Q: The target is DNA-damage-inducible protein I from Photobacterium damselae, with this sequence: MLRIDLQIPKEGAGLPKDGIELIESELDHRIHCRWPDALIRVRRGTNTNLSISGTVKDEKEAISQIIEEMFDEAADWLYVQ

The starting antibody Fv is: VH: EVQLVQSGAEVKKPGASVKVSCKASGYTFAVYYMHWVRQAPGQGLEWIGGIFPYSGKTFYRRKFQGRVTMTADTSTSTVYMELSSLRSEDTAVYYCARLRIFGSRLDYWGQGTLVTVSS VL: DVQVTQSPSSLSASVGDRVTITCRSSESISFFSFFNGLSWYLHKPGKAPQLLIYEASNRASGVPDRFSGSGSGTDFTLTISSLQPEDFATYYCQQGDERLITFGQGTKVEIK

A: All structures and outcomes here are computed predictions, and none has been confirmed by experiment.

Q: Numbering each chain sequentially, suppose the starting design, our first parent, acquires VH Y54->M and VH F59->N. Which way does binding move?

A: Sharply downward, most likely. In the parent, VH Y54 rests against target Y79, and VH F59 lies against target E11 and G12. The variant has no reliably placed complex, so its contacts are unknown. Losing two CDR-H2 rings plausibly removes broad surfaces that cover the target's loops, but the effects of the two edits cannot be separated.

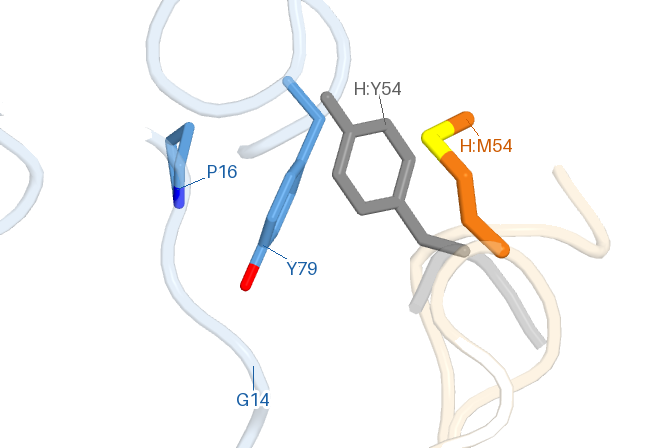
VH Y54->M near target G14, P16 and Y79, with the old side chain gray, the new one orange and target residues blue. In every panel, a dashed line is a polar contact in that particular model; some don't hold up in repeat predictions, and the text doesn't count them.

Q: Is the VH V31->Y variant a stronger binder than the parent, or a weaker one?

A: A much weaker one, by prediction. VH V31 in CDR-H1 nestles against target A75 and Y79, and with tyrosine there no dependable binding arrangement emerges. The likely reading is that a spot suited to compact valine cannot take a large ring.

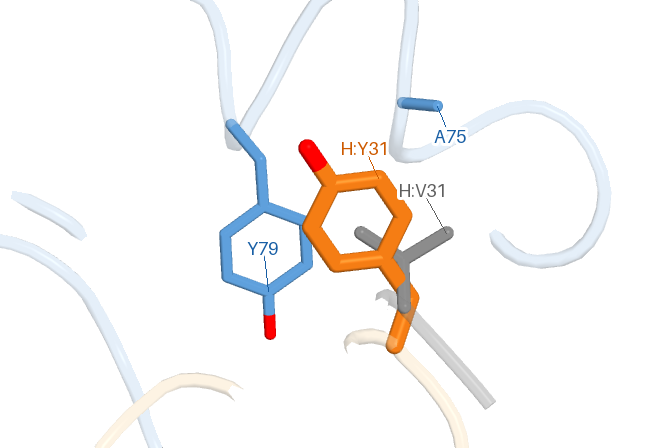
VH V31->Y beside target A75 and Y79.

Q: Would VL R99->E hurt how the antibody sticks to the target?

A: No, it is predicted to help, and this variant becomes the parent. The CDR-L3 arginine lies against target P9 and G12 and hydrogen-bonds to target N47 and the T46 backbone. Glutamate trades these for a hydrogen bond to the backbone of target A13. Meanwhile VH K57 gains a bond to the target E11 backbone, and VH F59 loses touch with target G12. A shorter side chain that accepts hydrogen bonds may let this target loop settle more comfortably.

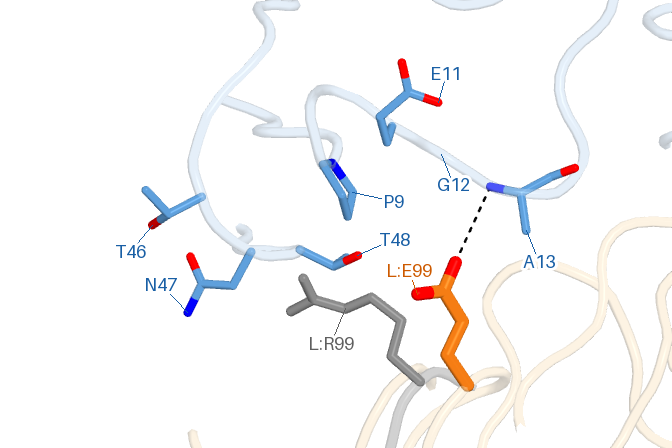
VL R99->E with target P9, G12, A13, T46 and N47.

Q: How does VH F102->T rate as a change to binding?

A: Very harmful, most likely. VH F102 reaches from CDR-H3 into a hydrophobic cluster of target I8, L15 and F71. Threonine is small and partly polar, so it probably leaves that cluster uncovered, and the variant finds no convincing position on the target.

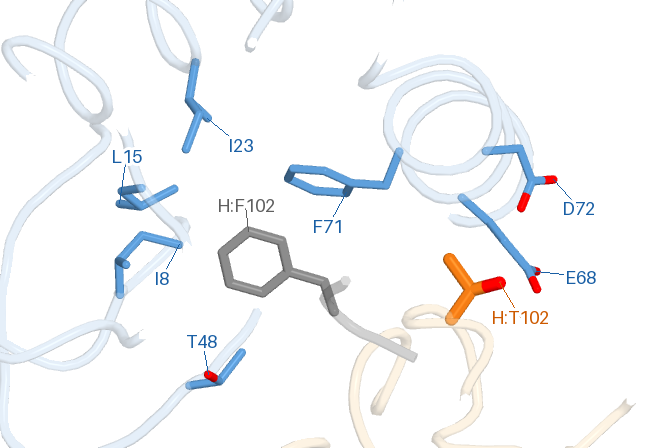
VH F102->T among target I8, L15 and F71.

Q: If the parent takes on VH K57->I, where does binding go?

A: Probably nowhere; the prediction stays about flat, and the parent is kept. The CDR-H2 lysine bonds to the backbone of target E11 and leans on target A13, whereas isoleucine only grazes target E11 and G14. Neither the lysine's charge nor its contacts seem to matter much here.

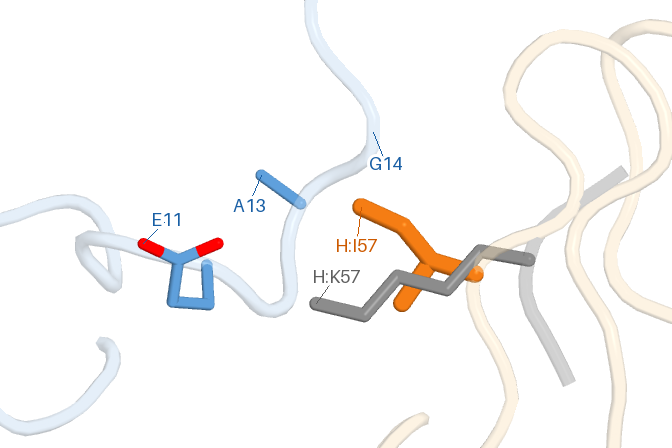
VH K57->I near target E11, A13 and G14.

Q: Take VH Y54->N, VH F102->L, VL F32->L and VL A60->H together. Stronger or weaker?

A: Far weaker in the prediction, with no trustworthy complex. In the parent, VH Y54 meets target P16 and Y79, VH F102 sits in its hydrophobic cluster, and VL F32 in CDR-L1 covers target L50, I52, K60 and S64. VL A60 has no consistent contact. Removing rings from three separate patches is the probable cause, though this variant cannot apportion the blame.

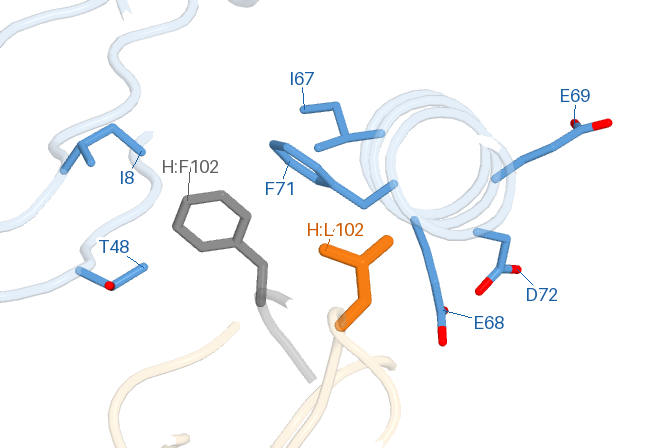
VH F102->L with target I8, I67 and F71.

Q: Would VH F102->I alone hurt binding?

A: Yes, it is predicted to hurt badly. Isoleucine is hydrophobic, yet the variant cannot be placed with any certainty. Greasiness alone appears insufficient for target I8, L15 and F71, perhaps because a branched chain lacks the reach and flat face of phenylalanine.

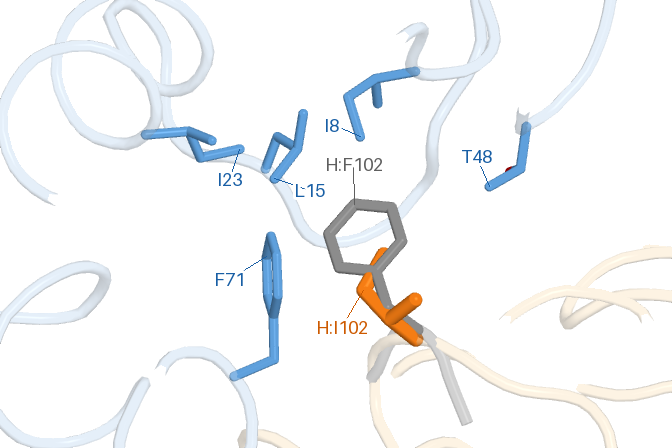
VH F102->I among target I8, L15 and F71.

Q: How would you rate the neighboring edit, VH I101->Y?

A: Strongly harmful, by prediction. VH I101 in CDR-H3 fits against target G14 and Y79, while the tyrosine variant has no clear bound arrangement. Contact with glycine means a close approach to the target's backbone, which may leave too little room for a long, rigid ring.

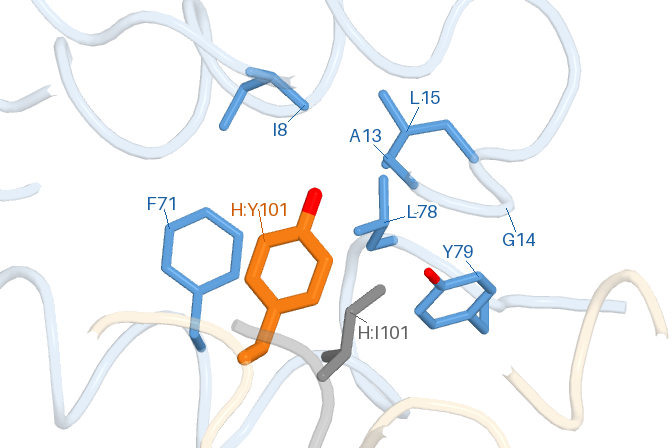
VH I101->Y near target G14, L15 and Y79.

Q: Which direction does binding take with VH Y54->I, VH K57->L, VH R105->N and VL F31->I?

A: Steeply downward, most likely, and the new contacts cannot be read. The edits remove the VH Y54 ring from target P16 and Y79, the VH K57 bond to target E11, the VH R105 salt bridge to target E68, and the VL F31 ring from target K57 and E61. Since VH position 57 tolerates isoleucine, the other three edits are likelier culprits, but none is isolated.

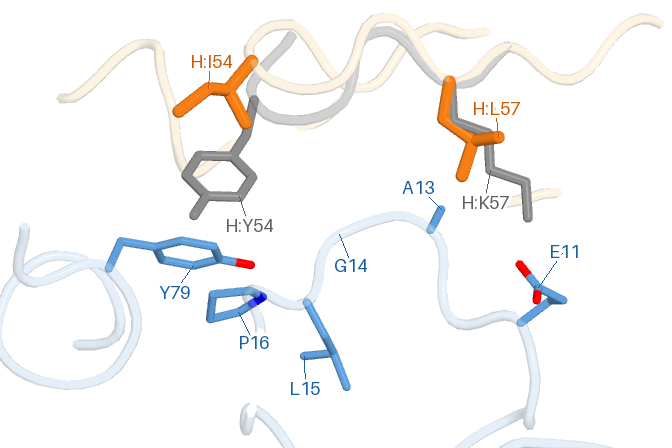
VH Y54->I and VH K57->L with target E11, A13, P16 and Y79.

Q: Does VH F102->V make a stronger binder or a weaker one?

A: A far weaker one is expected, with no settled fit to the target. Valine is shorter even than isoleucine, so it presumably cannot span target I8, L15 and F71 as the ring does.

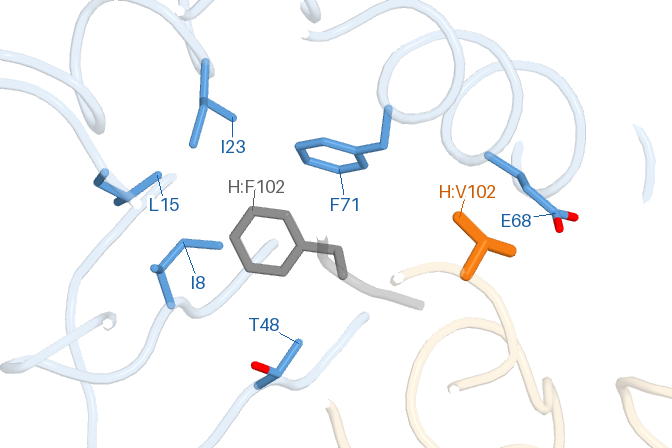
VH F102->V among target I8, L15 and F71.

Q: Would pairing VH Y33->L with VL F32->W hurt the antibody's hold?

A: No, the prediction improves, and both edits pass into the new parent. VH Y33 in CDR-H1 only brushes target A13 and G14, while leucine sits properly against A13, a good match for its methyl group. VL W32 keeps the contacts with target L50, I52, K60 and S64 and adds a hydrogen bond to the L50 backbone; tryptophan has a ring NH to donate, which phenylalanine lacks. VH F52 loses contact with target G14. Either edit, or both, could supply the gain.

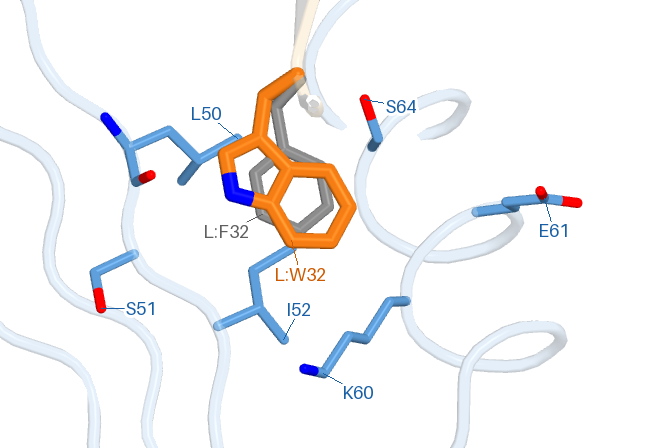
VL F32->W with target L50, I52, K60 and S64.

Q: On this parent, how does VH F102->L rate by itself?

A: Very harmful, most likely. Phenylalanine still touches target I8, L15 and F71 in the parent, and leucine yields no credible complex. Leucine comes fairly close in size and hydrophobicity, which suggests that the aromatic ring itself matters, possibly for meeting the ring of target F71.

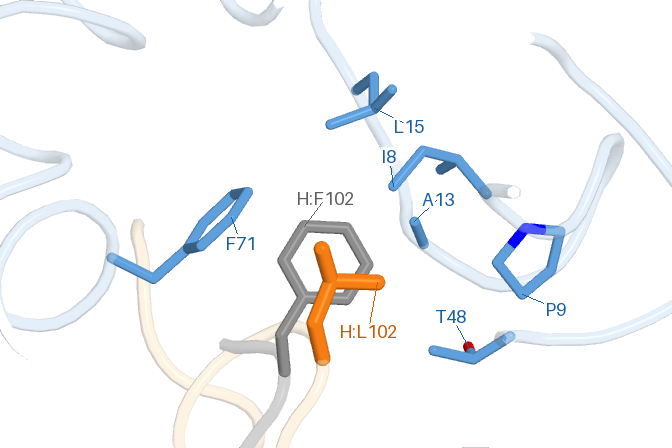
VH F102->L among target I8, L15 and F71.

Q: Suppose the parent acquires VL W32->F and VL E99->Y. Which way does binding move?

A: Far downward, by prediction. Phenylalanine cannot make the tryptophan's bond to the target L50 backbone, and tyrosine replaces a glutamate that by now only skims target G12. The variant's placement is too uncertain to inspect, and the parent's contacts do not explain so large a drop.

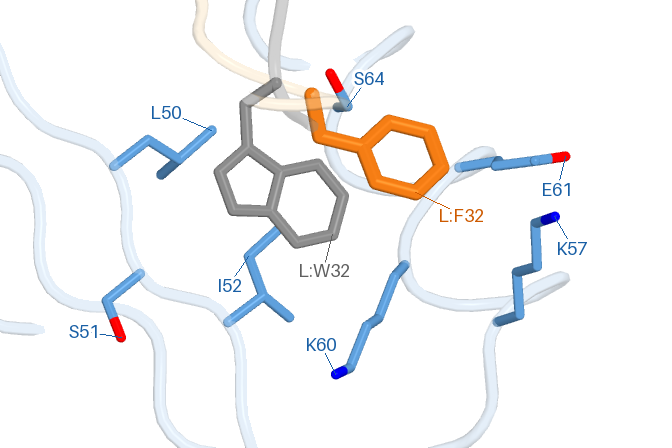
VL W32->F near target L50, I52, K60 and S64.

Q: Now combine VL W32->F and VL E99->Y with VH S55->D and VL N58->K. Stronger than the parent, or weaker?

A: Stronger, in the prediction, and all four edits carry forward. VL N58 in CDR-L2 has no lasting contact, but lysine reaches a target helix, hydrogen-bonding to Q65 and forming a salt bridge with E68. In CDR-H2, the VH S55 bond to the target A13 backbone gives way to a VH D55 bond to the target G14 backbone. VL Y99 lies against target P9 and G12. VL F32 holds target L50, I52 and K60, without the hydrogen bond or the S64 contact, and VH K57 lets go of target E11 and A13.

Because the edits at VL 32 and 99 fare badly as a pair, the difference lies with VH D55, VL K58 or both. The lysine is chemically appealing, since it may offset repulsion between VL E55 and target E68, but no variant isolates it.

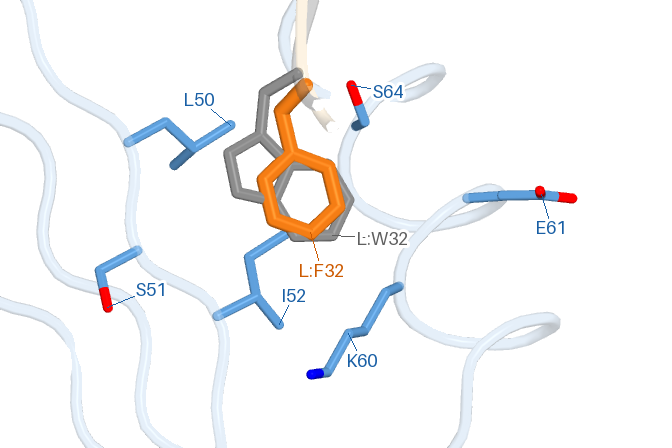
VL W32->F beside target L50, I52 and K60.

Q: Would VH V31->W hurt binding?

A: Yes, it is predicted to hurt severely. Valine still sits against target A75 and Y79, and tryptophan leaves no well-defined complex. This echoes tyrosine at the same position and supports the inference that space there is tight.

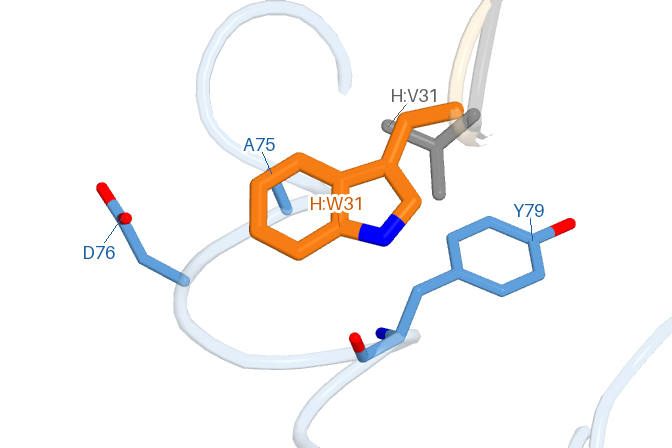
VH V31->W near target A75, D76 and Y79.

Q: Rate VH F102->Y together with VH R105->Q.

A: Neutral, most likely, so the parent stays. VH Y102 keeps target I8 and F71, though not L15. VH Q105 gives up the salt bridge and only lightly meets target E68, while VH R100 gains close contact with that residue. The result fits a need for an aromatic ring at VH 102. The VH R105 bridge may be dispensable because VH R100 and VL K58 also pair with target E68, although the two edits could be offsetting each other.

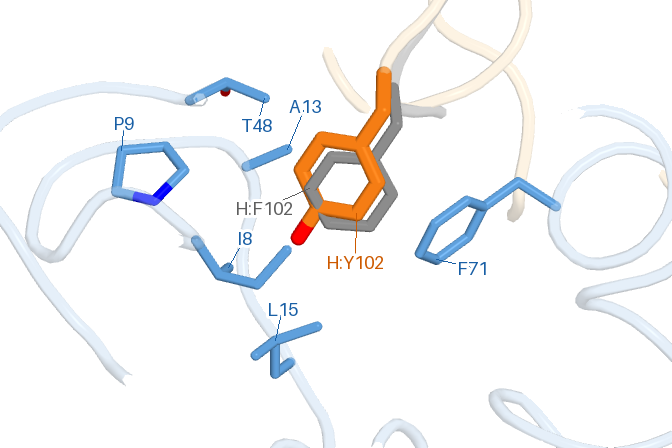
VH F102->Y among target I8, L15 and F71.

Q: Where does binding go with VH V31->Y, VH Y54->V, VH F59->N and VL F32->E?

A: A long way down, most likely, with no reliable view of the new contacts. VH V31->Y, beside target A75 and Y79, is already damaging alone in the starting design. The other edits strip rings from target P16 and Y79, from G12, and from L50, I52 and K60. Glutamate could in principle pair with target K60, but it is a poor partner for the hydrophobic residues alongside. Each edit's share is unknown.

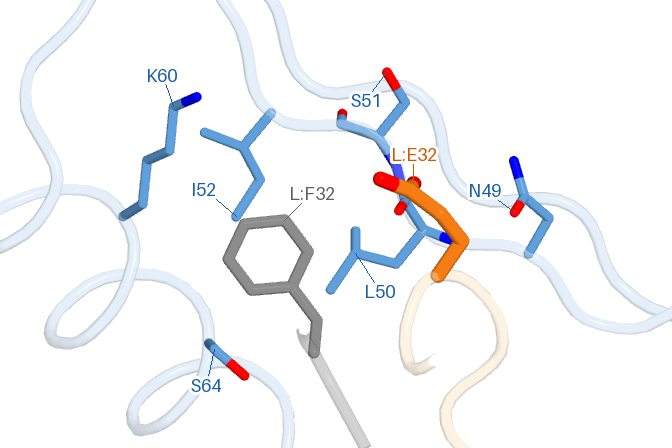
VL F32->E with target L50, I52 and K60.

Q: Which design ranks best overall?

A: The current parent, whose predicted binding is far better than the start's and whose interface is modelled with confidence. It differs from the start by VH Y33->L, VH S55->D, VL N58->K and VL R99->Y, with VL 32 back at phenylalanine.

Its sequence is: VH: EVQLVQSGAEVKKPGASVKVSCKASGYTFAVYLMHWVRQAPGQGLEWIGGIFPYDGKTFYRRKFQGRVTMTADTSTSTVYMELSSLRSEDTAVYYCARLRIFGSRLDYWGQGTLVTVSS VL: DVQVTQSPSSLSASVGDRVTITCRSSESISFFSFFNGLSWYLHKPGKAPQLLIYEASKRASGVPDRFSGSGSGTDFTLTISSLQPEDFATYYCQQGDEYLITFGQGTKVEIK

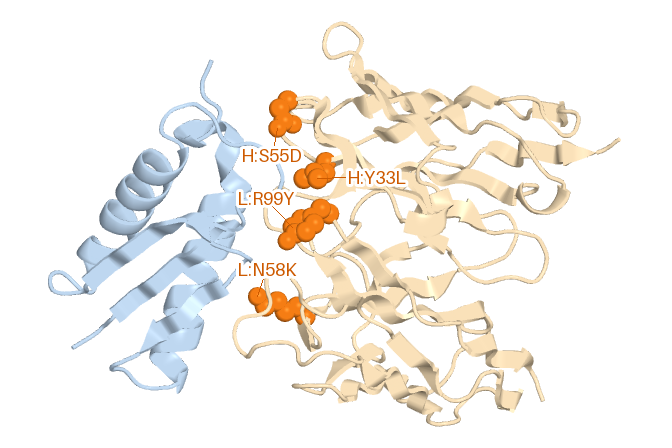
The whole final complex, with the target pale blue, the binder pale orange and side chains that differ from the start as orange spheres.

Q: What does this target want from a binder?

A: Most clearly, the predictions favor an aromatic ring at VH 102, against target I8, L15 and F71. They also favor the compact hydrophobic VH V31 and VH I101 beside target Y79. Rings at VH 54, facing target P16 and Y79, and at VL 32, facing target L50 and I52, look worth keeping, though that evidence comes from combined edits.

The best design meets the acidic target E68 and D72 with positive charge, VH R100 reaching both and VH R105 and VL K58 reaching E68. It follows the target's P9 to G14 stretch with close packing from VH L33 and VL Y99 and a backbone hydrogen bond from VH D55. VH 57, and perhaps VH 105, look more forgiving.

The predictions argue against aliphatic or small polar residues at VH 102, bulky rings at VH 31 or 101, and shedding several interface rings at once. They support VL Y99 with VL F32 only in the company of VH D55 and VL K58, so those edits are best kept together.